# Side-chain chemistry at a nanobody interface with EthD

The site on EthD, an ethyl tert-butyl ether degradation protein from Pseudomonadota, posed a mixed chemical problem. Its helices and strands presented hydrophobic side chains next to charged and polar ones, so a binder had to cover nonpolar surface while leaving polar groups with a partner or access to water.

Target sequence: MFKIMIFARRKAGLSREELMSIYEEEHIALTNDLVAQEKLPPMVDYRRNYIDHDSAMNVGAIDFDVVTEVWFEDQAGFEANRRGLSDPQVAQLVGEDMAKFLDLTDIRYVVVDERRGGGEAP

Starting nanobody (VHH): EVQLVESGGGLVQPGGSLRLSCAASGFTSNFFFKSWVRQAPGKGLEWIGRISPDGNTKYNPSLQSLVTISRDNSKNTLYLQMNSLRAEDTATYYCARRAPIYGDIGYWGQGTTVTVSS

This is the structural model for those sequences.
């Protein structure tokens, strides 16, 4: 199992509800269509976590609005996702869609070592 | 159709200056990160620098004092200003559009050739 986390801020001027609506309805539909066309590899899991900023009472300011989690079977699956997103037409479609709801100057991603319940690797 | 077209290359004497242009068409250029890269004869690609959608620039530290990246959004054009040119700056120069999320260089133009020679 190979996992990444992507941190993004919403586009300036959007509400949280608008961010969620565009991401869940339009961007997920685009992603599913690209997978069905075999332009992107299938993901093992794909989760969006929208930050509830009001819940952050005991921490400093949180400077992102959504954490997206993506699982691949292995590193080869991740590298295939990177290659798919590098295709000029795929990059155009994905970039244009992301510009509707995210701040594209502030996209961050990391590879993570995930541990479950009793400290087991997944 | 997405296009990137570099221009402004040519022969220049050592110590000279040159401004390269990259005309973008077929997409809104102001929401992609863009980069300049170069390839000297017989060498690999060397990254020069990039400009973010908001106009923020970063440079290869070894070239930082010699180059400036700028843009004109009204013309969908990216610029590379090069100063104090040396023979080792002889190369083909490419502008490139970076892929979303991971930032890989996924698309670039045909390039423009700069020759620095006495």
């Amino acid at each position: 199992m190979f996992k990444i986390m992507i941190f993004a801020r919403r586009k300036a001027g959007l509400s949280r509800e608008e961010l969620m609506s565009i991401y869940e309805e339009e961007h997920i539909a685009l992603t599913n269509d690209l997978v069905a066309q075999e332009k992107l590899p299938p993901m093992v899991d794909y989760r969006r976590n929208y930050i509830d900023h009001d819940s952050a009472m005991n921490v400093g300011a949180i400077d992102f609005d959504v954490v997206t989690e993506v699982w691949f079977e292995d590193q080869a699956g991740f590298e295939a996702n990177r290659r798919g997103l590098s295709d000029p037409q795929v990059a155009q479609l994905v970039g244009e869609d992301m510009a509707k709801f995210l701040d594209l100057t502030d996209i961050r991603y990391v590879v993570v070592d995930e541990r479950r319940g009793g400290g087991e690797a997944p | 159709e997405v296009q990137l077209v570099e221009s402004g290359g040519g022969l220049v004497q050592p110590g000279g200056s040159l401004r390269l242009s990259c005309a973008a068409s077929g997409f809104t250029s102001n929401f992609f990160f863009k980069s300049w890269v170069r390839q000297a004869p017989g060498k690999g690609l060397e990254w020069i620098g990039r400009i973010s959608p908001d106009g923020n620039t970063k440079y290869n530290p070894s070239l930082q004092s010699l180059v400036t990246i700028s843009r004109d959004n009204s013309k969908n054009t990216l610029y590379l200003q090069m100063n104090s040119l040396r023979a080792e700056d002889t190369a083909t120069y490419y502008c490139a559009r970076r892929a979303p999320i991971y930032g890989d260089i996924g698309y670039w133009g045909q390039g423009t050739t700069v020759t620095v020679s006495s």

All structures and outcomes here were computed from predicted complexes assessed at the interface, and none was measured. Numbering is sequential along each chain and follows no antibody scheme.

Initially, the binder's CDR1 lay along the target's Ala91 to Ala99, and CDR2 met Thr105. CDR3 reached both the helical residues and the strand residues Ile4, Ile6 and Tyr109. Each step was compared with the working design, the best variant up to that point.

## Step 1: F31I

F31I was predicted to give a better binder. In CDR1, Phe31 had rested against the target's Glu96 and Ala99, and isoleucine kept both partners. The smaller branched side chain may have fitted the helix surface more easily, although the contacts did not show why. The replacement entered the working design.

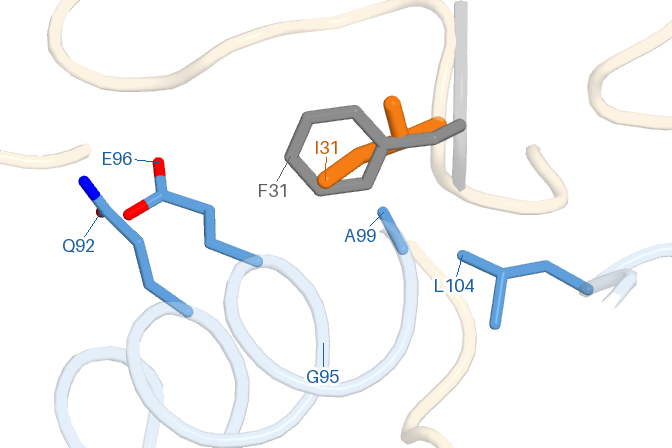
F31I, with the old side chain in gray, the new one in orange, and target residues Gln92, Gly95, Glu96, Ala99 and Leu104 in blue. The close-ups each come from a single predicted structure, whose polar contacts are dashed; some don't hold up in repeat predictions, and the text doesn't count them.

## Step 2: D104E

Judged against the working design, D104E diminished predicted binding. Asp104 in CDR3 had formed a salt bridge with the target's Arg82. Glutamate preserved it and also lay against that arginine, while the binder's Val2 gained contact with target Pro88. These contacts did not explain the loss, but a longer, more flexible side chain may have cost more to hold in place. Asp104 stayed.

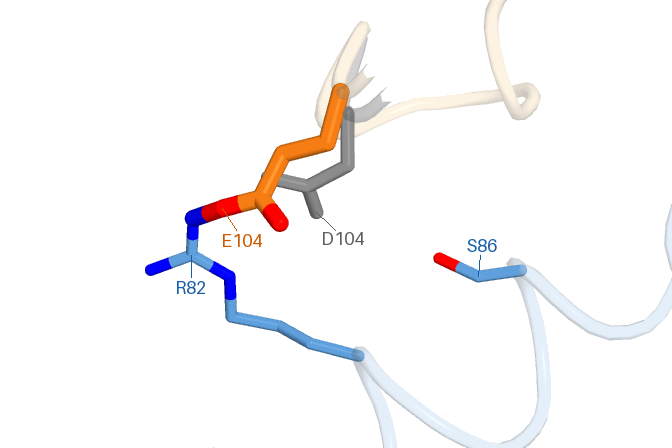
D104E beside target residues Arg82 and Ser86.

## Step 3: N56T and G106D

With N56T and G106D on the binder, modelled binding was about level with the working design. Position 56 in CDR2 had no stable target contact in either form. Gly106 in CDR3 had only grazed the target's Ser86 and Pro88, whereas aspartate sat against both and against Ala91.

The binder's Pro100 and Asp104 also gained packing on target Met98 and Arg82, respectively, while Tyr102 lost its packing on target Asn81. The added contact brought no net benefit, and neither replacement was kept.

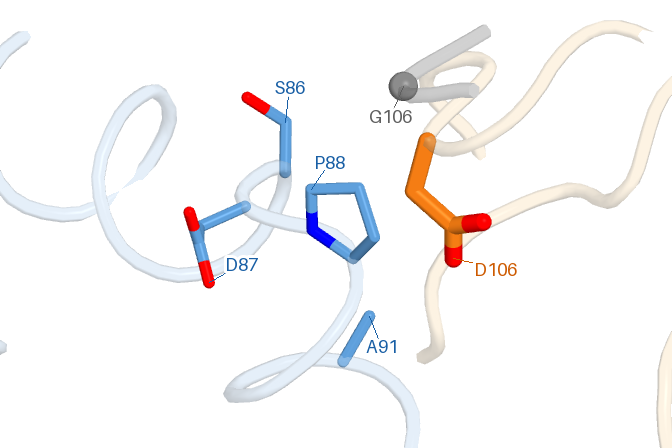
G106D with target residues Ser86, Asp87, Pro88 and Ala91.

## Step 4: R98E and G106A

On this prediction, R98E with G106A made binding stronger. Alanine's methyl group turned a glancing approach into packing against the target's Ser86. Binder position 98, also in CDR3, held no lasting target contact as arginine or glutamate, so any effect of the charge reversal was presumably indirect. The two contributions could not be separated, and both replacements were carried forward.

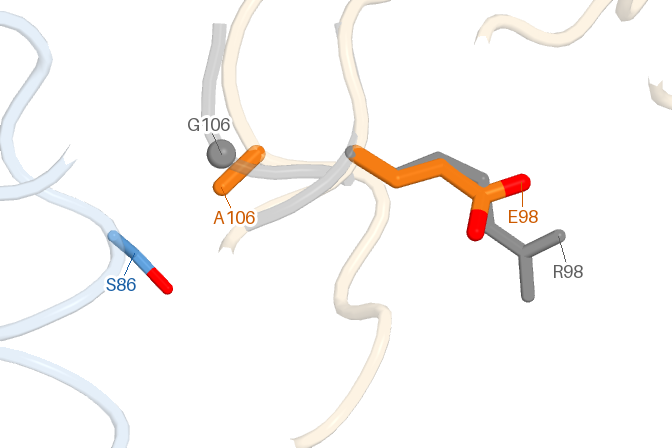
G106A and R98E with target residue Ser86.

## Step 5: P100F and Y102W

With the working design as the baseline, P100F with Y102W sharply lowered predicted affinity. In CDR3, Pro100 had rested on the target's Ala91 and Val94. Tyr102 had fitted among target Ile4, Phe78, Arg82, Leu85 and Tyr109 while hydrogen-bonding to Asn81.

The variant could not be placed reliably, so its contacts were unknown. Enlarging both residues may have overfilled the available space. The pair was discarded.

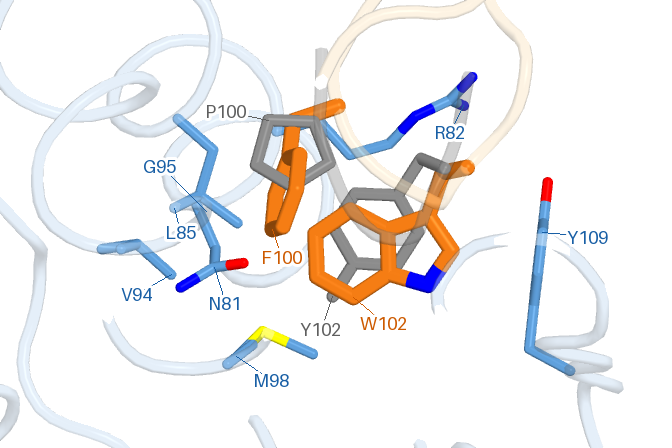
P100F and Y102W with target residues including Asn81, Arg82, Leu85, Val94 and Tyr109.

## Step 6: P100W and Y107M

P100W with Y107M was predicted to give a far worse binder. Trp100 kept proline's partners, reached the target's Gly95 and Leu104, and hydrogen-bonded to the Ala91 backbone. Its own backbone bonded to target Tyr109. Met107 in CDR3 touched target Pro88, as tyrosine had.

Elsewhere, the binder's Ile101 and Asp104 gained packing on Tyr109 and Arg82, but its Ile31, Phe32 and Ile101 lost Ala99, Gly95 and Met98, respectively. The indole may have made its contacts by displacing its neighbours, although Y107M could also have contributed. Neither was kept.

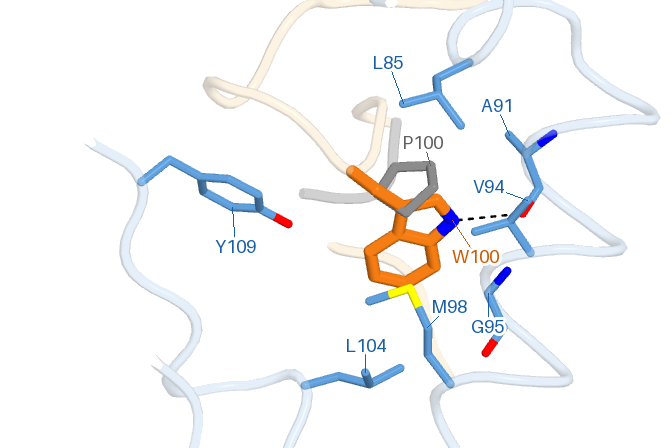
P100W with target residues including Ala91, Val94, Gly95, Leu104 and Tyr109.

## Step 7: D104Y

Judged against the working design, D104Y greatly diminished computed binding. Tyrosine lay against the target's Arg82 but could not form aspartate's salt bridge, and a new contact between binder Val2 and target Pro88 did not compensate. Together with D104E, this suggested that both negative charge and short reach mattered. Asp104 was retained.

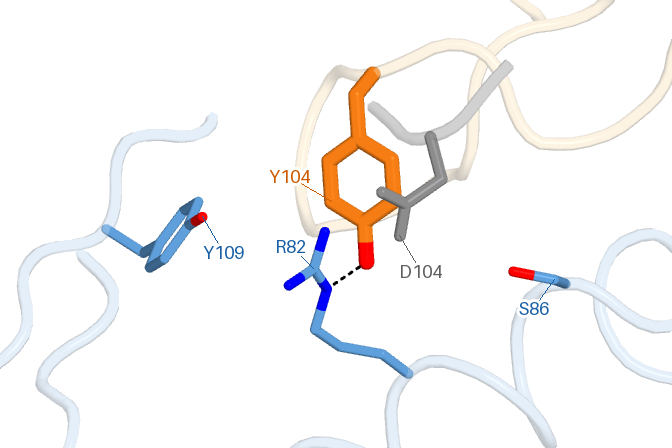
D104Y with target residues Arg82, Ser86 and Tyr109.

## Step 8: K34M

K34M on the binder left predicted binding essentially flat. Neither lysine nor methionine at this CDR1 position engaged the target consistently, which probably explained why removing the charge mattered little. The working design kept Lys34.

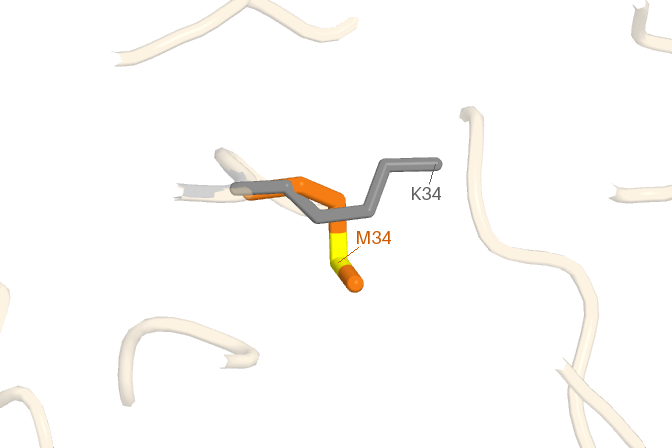
K34M, with no target residue close enough to be drawn.

## Step 9: P100H

On this prediction, P100H made binding weaker. Histidine contacted the target's Gly95 and Met98 in place of Ala91 and Val94, and the binder's Phe32 lost contact with Gly95. Proline's compact nonpolar ring, which also restrains the backbone, apparently suited this helix face better than a larger, more polar ring. Pro100 stayed.

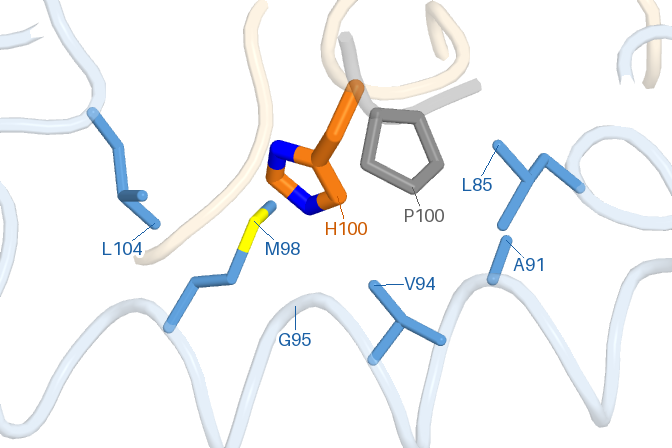
P100H with target residues including Ala91, Val94, Gly95 and Met98.

## Step 10: S29F and N30S

Relative to the working design, S29F with N30S raised predicted affinity. Neither CDR1 position made a persistent target contact before or after, but their neighbours changed. The binder's Gly26 gained a backbone hydrogen bond to target Gln92, and Thr28 gained backbone and side-chain hydrogen bonds to target Glu96. Binder Phe32 lost contact with Ala91.

The pair may have reshaped the loop so that its polar groups met the helix. Both replacements were adopted, with their individual roles unresolved.

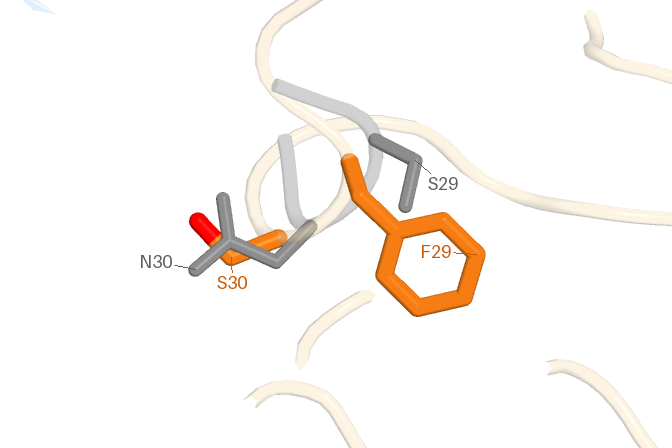
S29F and N30S, with no target residue near enough to be shown.

## Step 11: D54N

D54N was predicted to be a roughly neutral change. Aspartate and the similarly shaped asparagine both rested against the target's Thr105, so this CDR2 contact did not appear to need a charge. Asp54 remained.

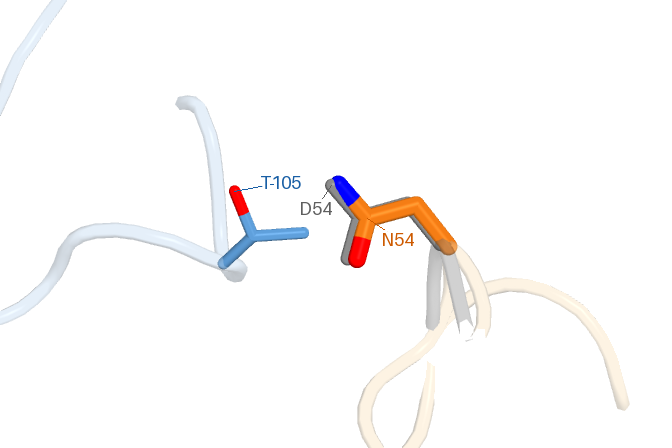
D54N beside target residue Thr105.

## Step 12: T28Y and I31V

Judged against the working design, T28Y with I31V reduced modelled binding. Tyr28 kept the packing and backbone hydrogen bond to the target's Glu96 but lost the bond made by threonine's hydroxyl. Ile31, which by then touched target Glu96, Ala99 and Leu104, gave way to a shorter valine that reached only Ala99.

Either loss could have outweighed the new contact between binder Ile101 and target Ile107. Both replacements were dropped.

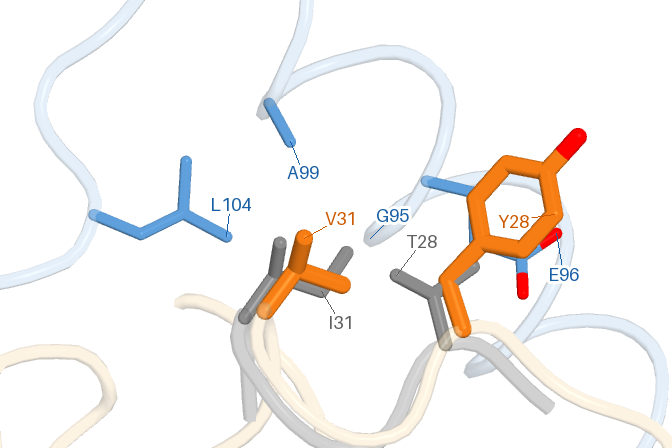
T28Y and I31V with target residues Gly95, Glu96, Ala99 and Leu104.

## Step 13: P53Y and Y102L

With P53Y and Y102L on the binder, predicted binding fell far below that of the working design. Pro53 in CDR2 had touched the target's Thr105, and Tyr102 had spanned helix and strand residues. No dependable arrangement emerged for the variant. Leucine lacked tyrosine's aromatic surface and a hydroxyl for target Asn81, a plausible cause, but the added bulk at position 53 could also have hurt. Neither was kept.

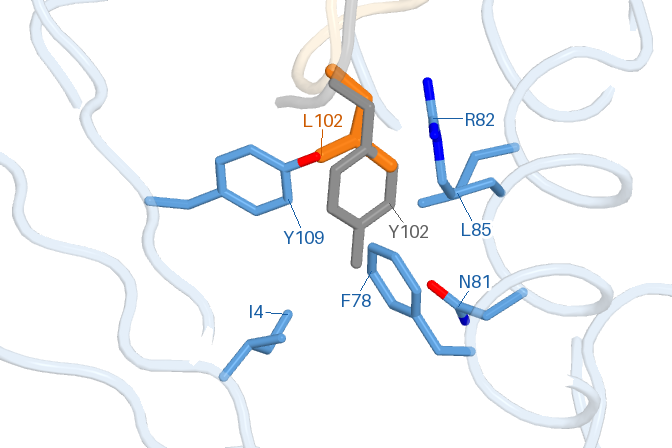
Y102L with target residues Ile4, Phe78, Asn81, Arg82, Leu85 and Tyr109.

## Step 14: Y102N and D104I

On this prediction, Y102N with D104I made binding much weaker. The complex was too uncertain for new contacts to be read. Chemically, the pair put a small amide where a ring had met hydrophobic target residues, and a hydrocarbon where a carboxylate had paired with target Arg82. Either mismatch might have caused the loss, and the working design was unchanged.

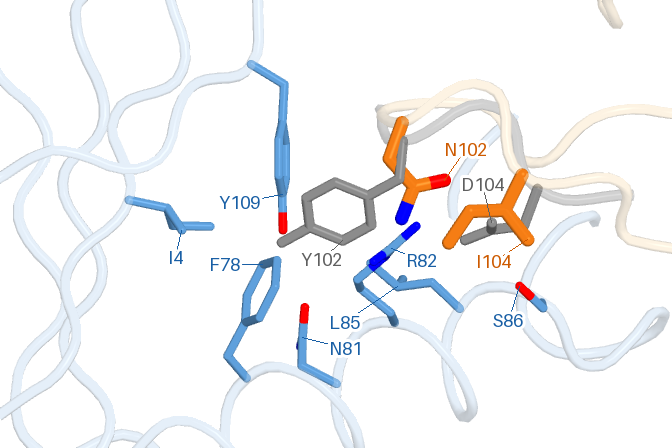
Y102N and D104I with target residues including Phe78, Asn81, Arg82 and Leu85.

## Step 15: T28N and P100W

With the working design as the baseline, T28N with P100W greatly lowered expected affinity. Thr28 had hydrogen-bonded to the target's Glu96, and Pro100 by then lay against target Ala91, Val94, Gly95 and Met98. The variant had no trustworthy placement. Crowding at position 100 would have fitted the earlier results there, although T28N was not tested alone. Both were set aside.

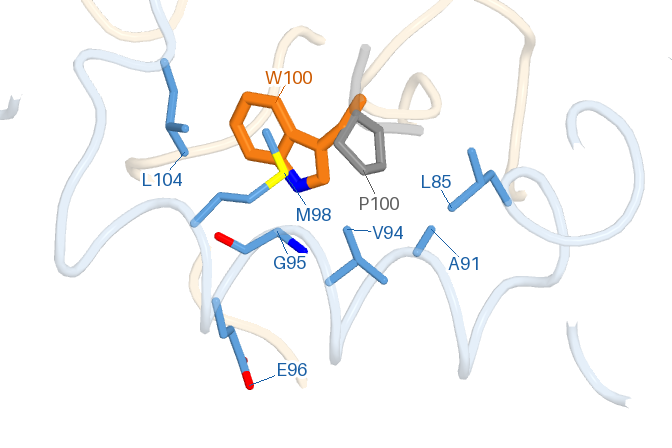
P100W with target residues including Ala91, Val94, Gly95, Glu96 and Met98.

## Step 16: G26T and D104W

G26T with D104W was predicted to give a far poorer binder. Gly26 had bonded through its backbone to the target's Gln92, and Asp104 had paired with target Arg82. The new binding geometry was unresolved. Tryptophan could not supply the salt bridge, and threonine may have restricted a backbone shape open to glycine. Neither was adopted.

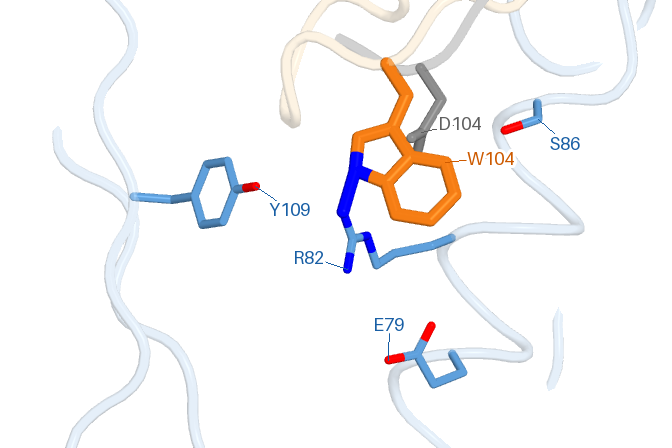
D104W with target residues Glu79, Arg82, Ser86 and Tyr109.

## The final design

The best design came from step 10 and carried S29F, N30S, F31I, R98E and G106A. It was predicted to bind far better than the start, and its interface was modelled with confidence.

Final sequence: EVQLVESGGGLVQPGGSLRLSCAASGFTFSIFFKSWVRQAPGKGLEWIGRISPDGNTKYNPSLQSLVTISRDNSKNTLYLQMNSLRAEDTATYYCAREAPIYGDIAYWGQGTTVTVSS

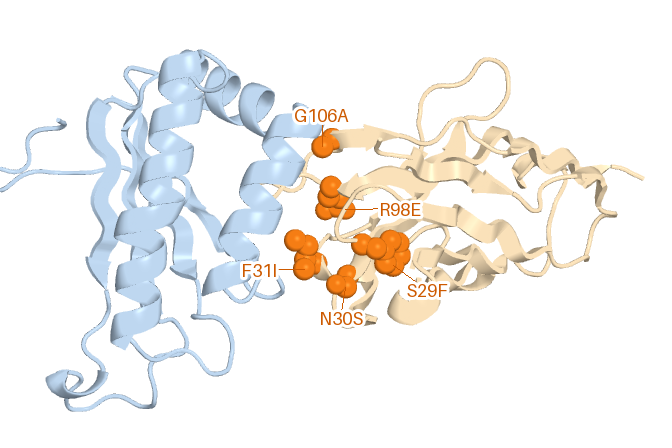
The whole final complex, with the target in pale blue, the binder in pale orange and the side chains that differ from the start as orange spheres.

## What the target wanted from a binder

In CDR3, the predictions favored compact proline at 100 against the target's Ala91 to Met98 stretch, and a short carboxylate at 104 for target Arg82. They also favored tyrosine at 102, combining hydrophobic packing with a hydrogen bond to target Asn81, although it was only replaced alongside other residues. Alanine at 106 was favored together with glutamate at 98. The binder's Arg97 supplied hydrogen bonds and Ile101 nonpolar packing, but neither was varied.

In CDR1, the predictions favored isoleucine at 31 and the Phe29 and Ser30 pair, with which Gly26 and Thr28 hydrogen-bonded to the target's Gln92 and Glu96. Binder positions 34 and 54 tolerated the uncharged replacements tried.

The predictions argued against larger rings at 100, a longer or uncharged side chain at 104, and giving up Tyr102. Extra contacts alone were a poor guide, particularly when they came at the expense of neighbouring packing.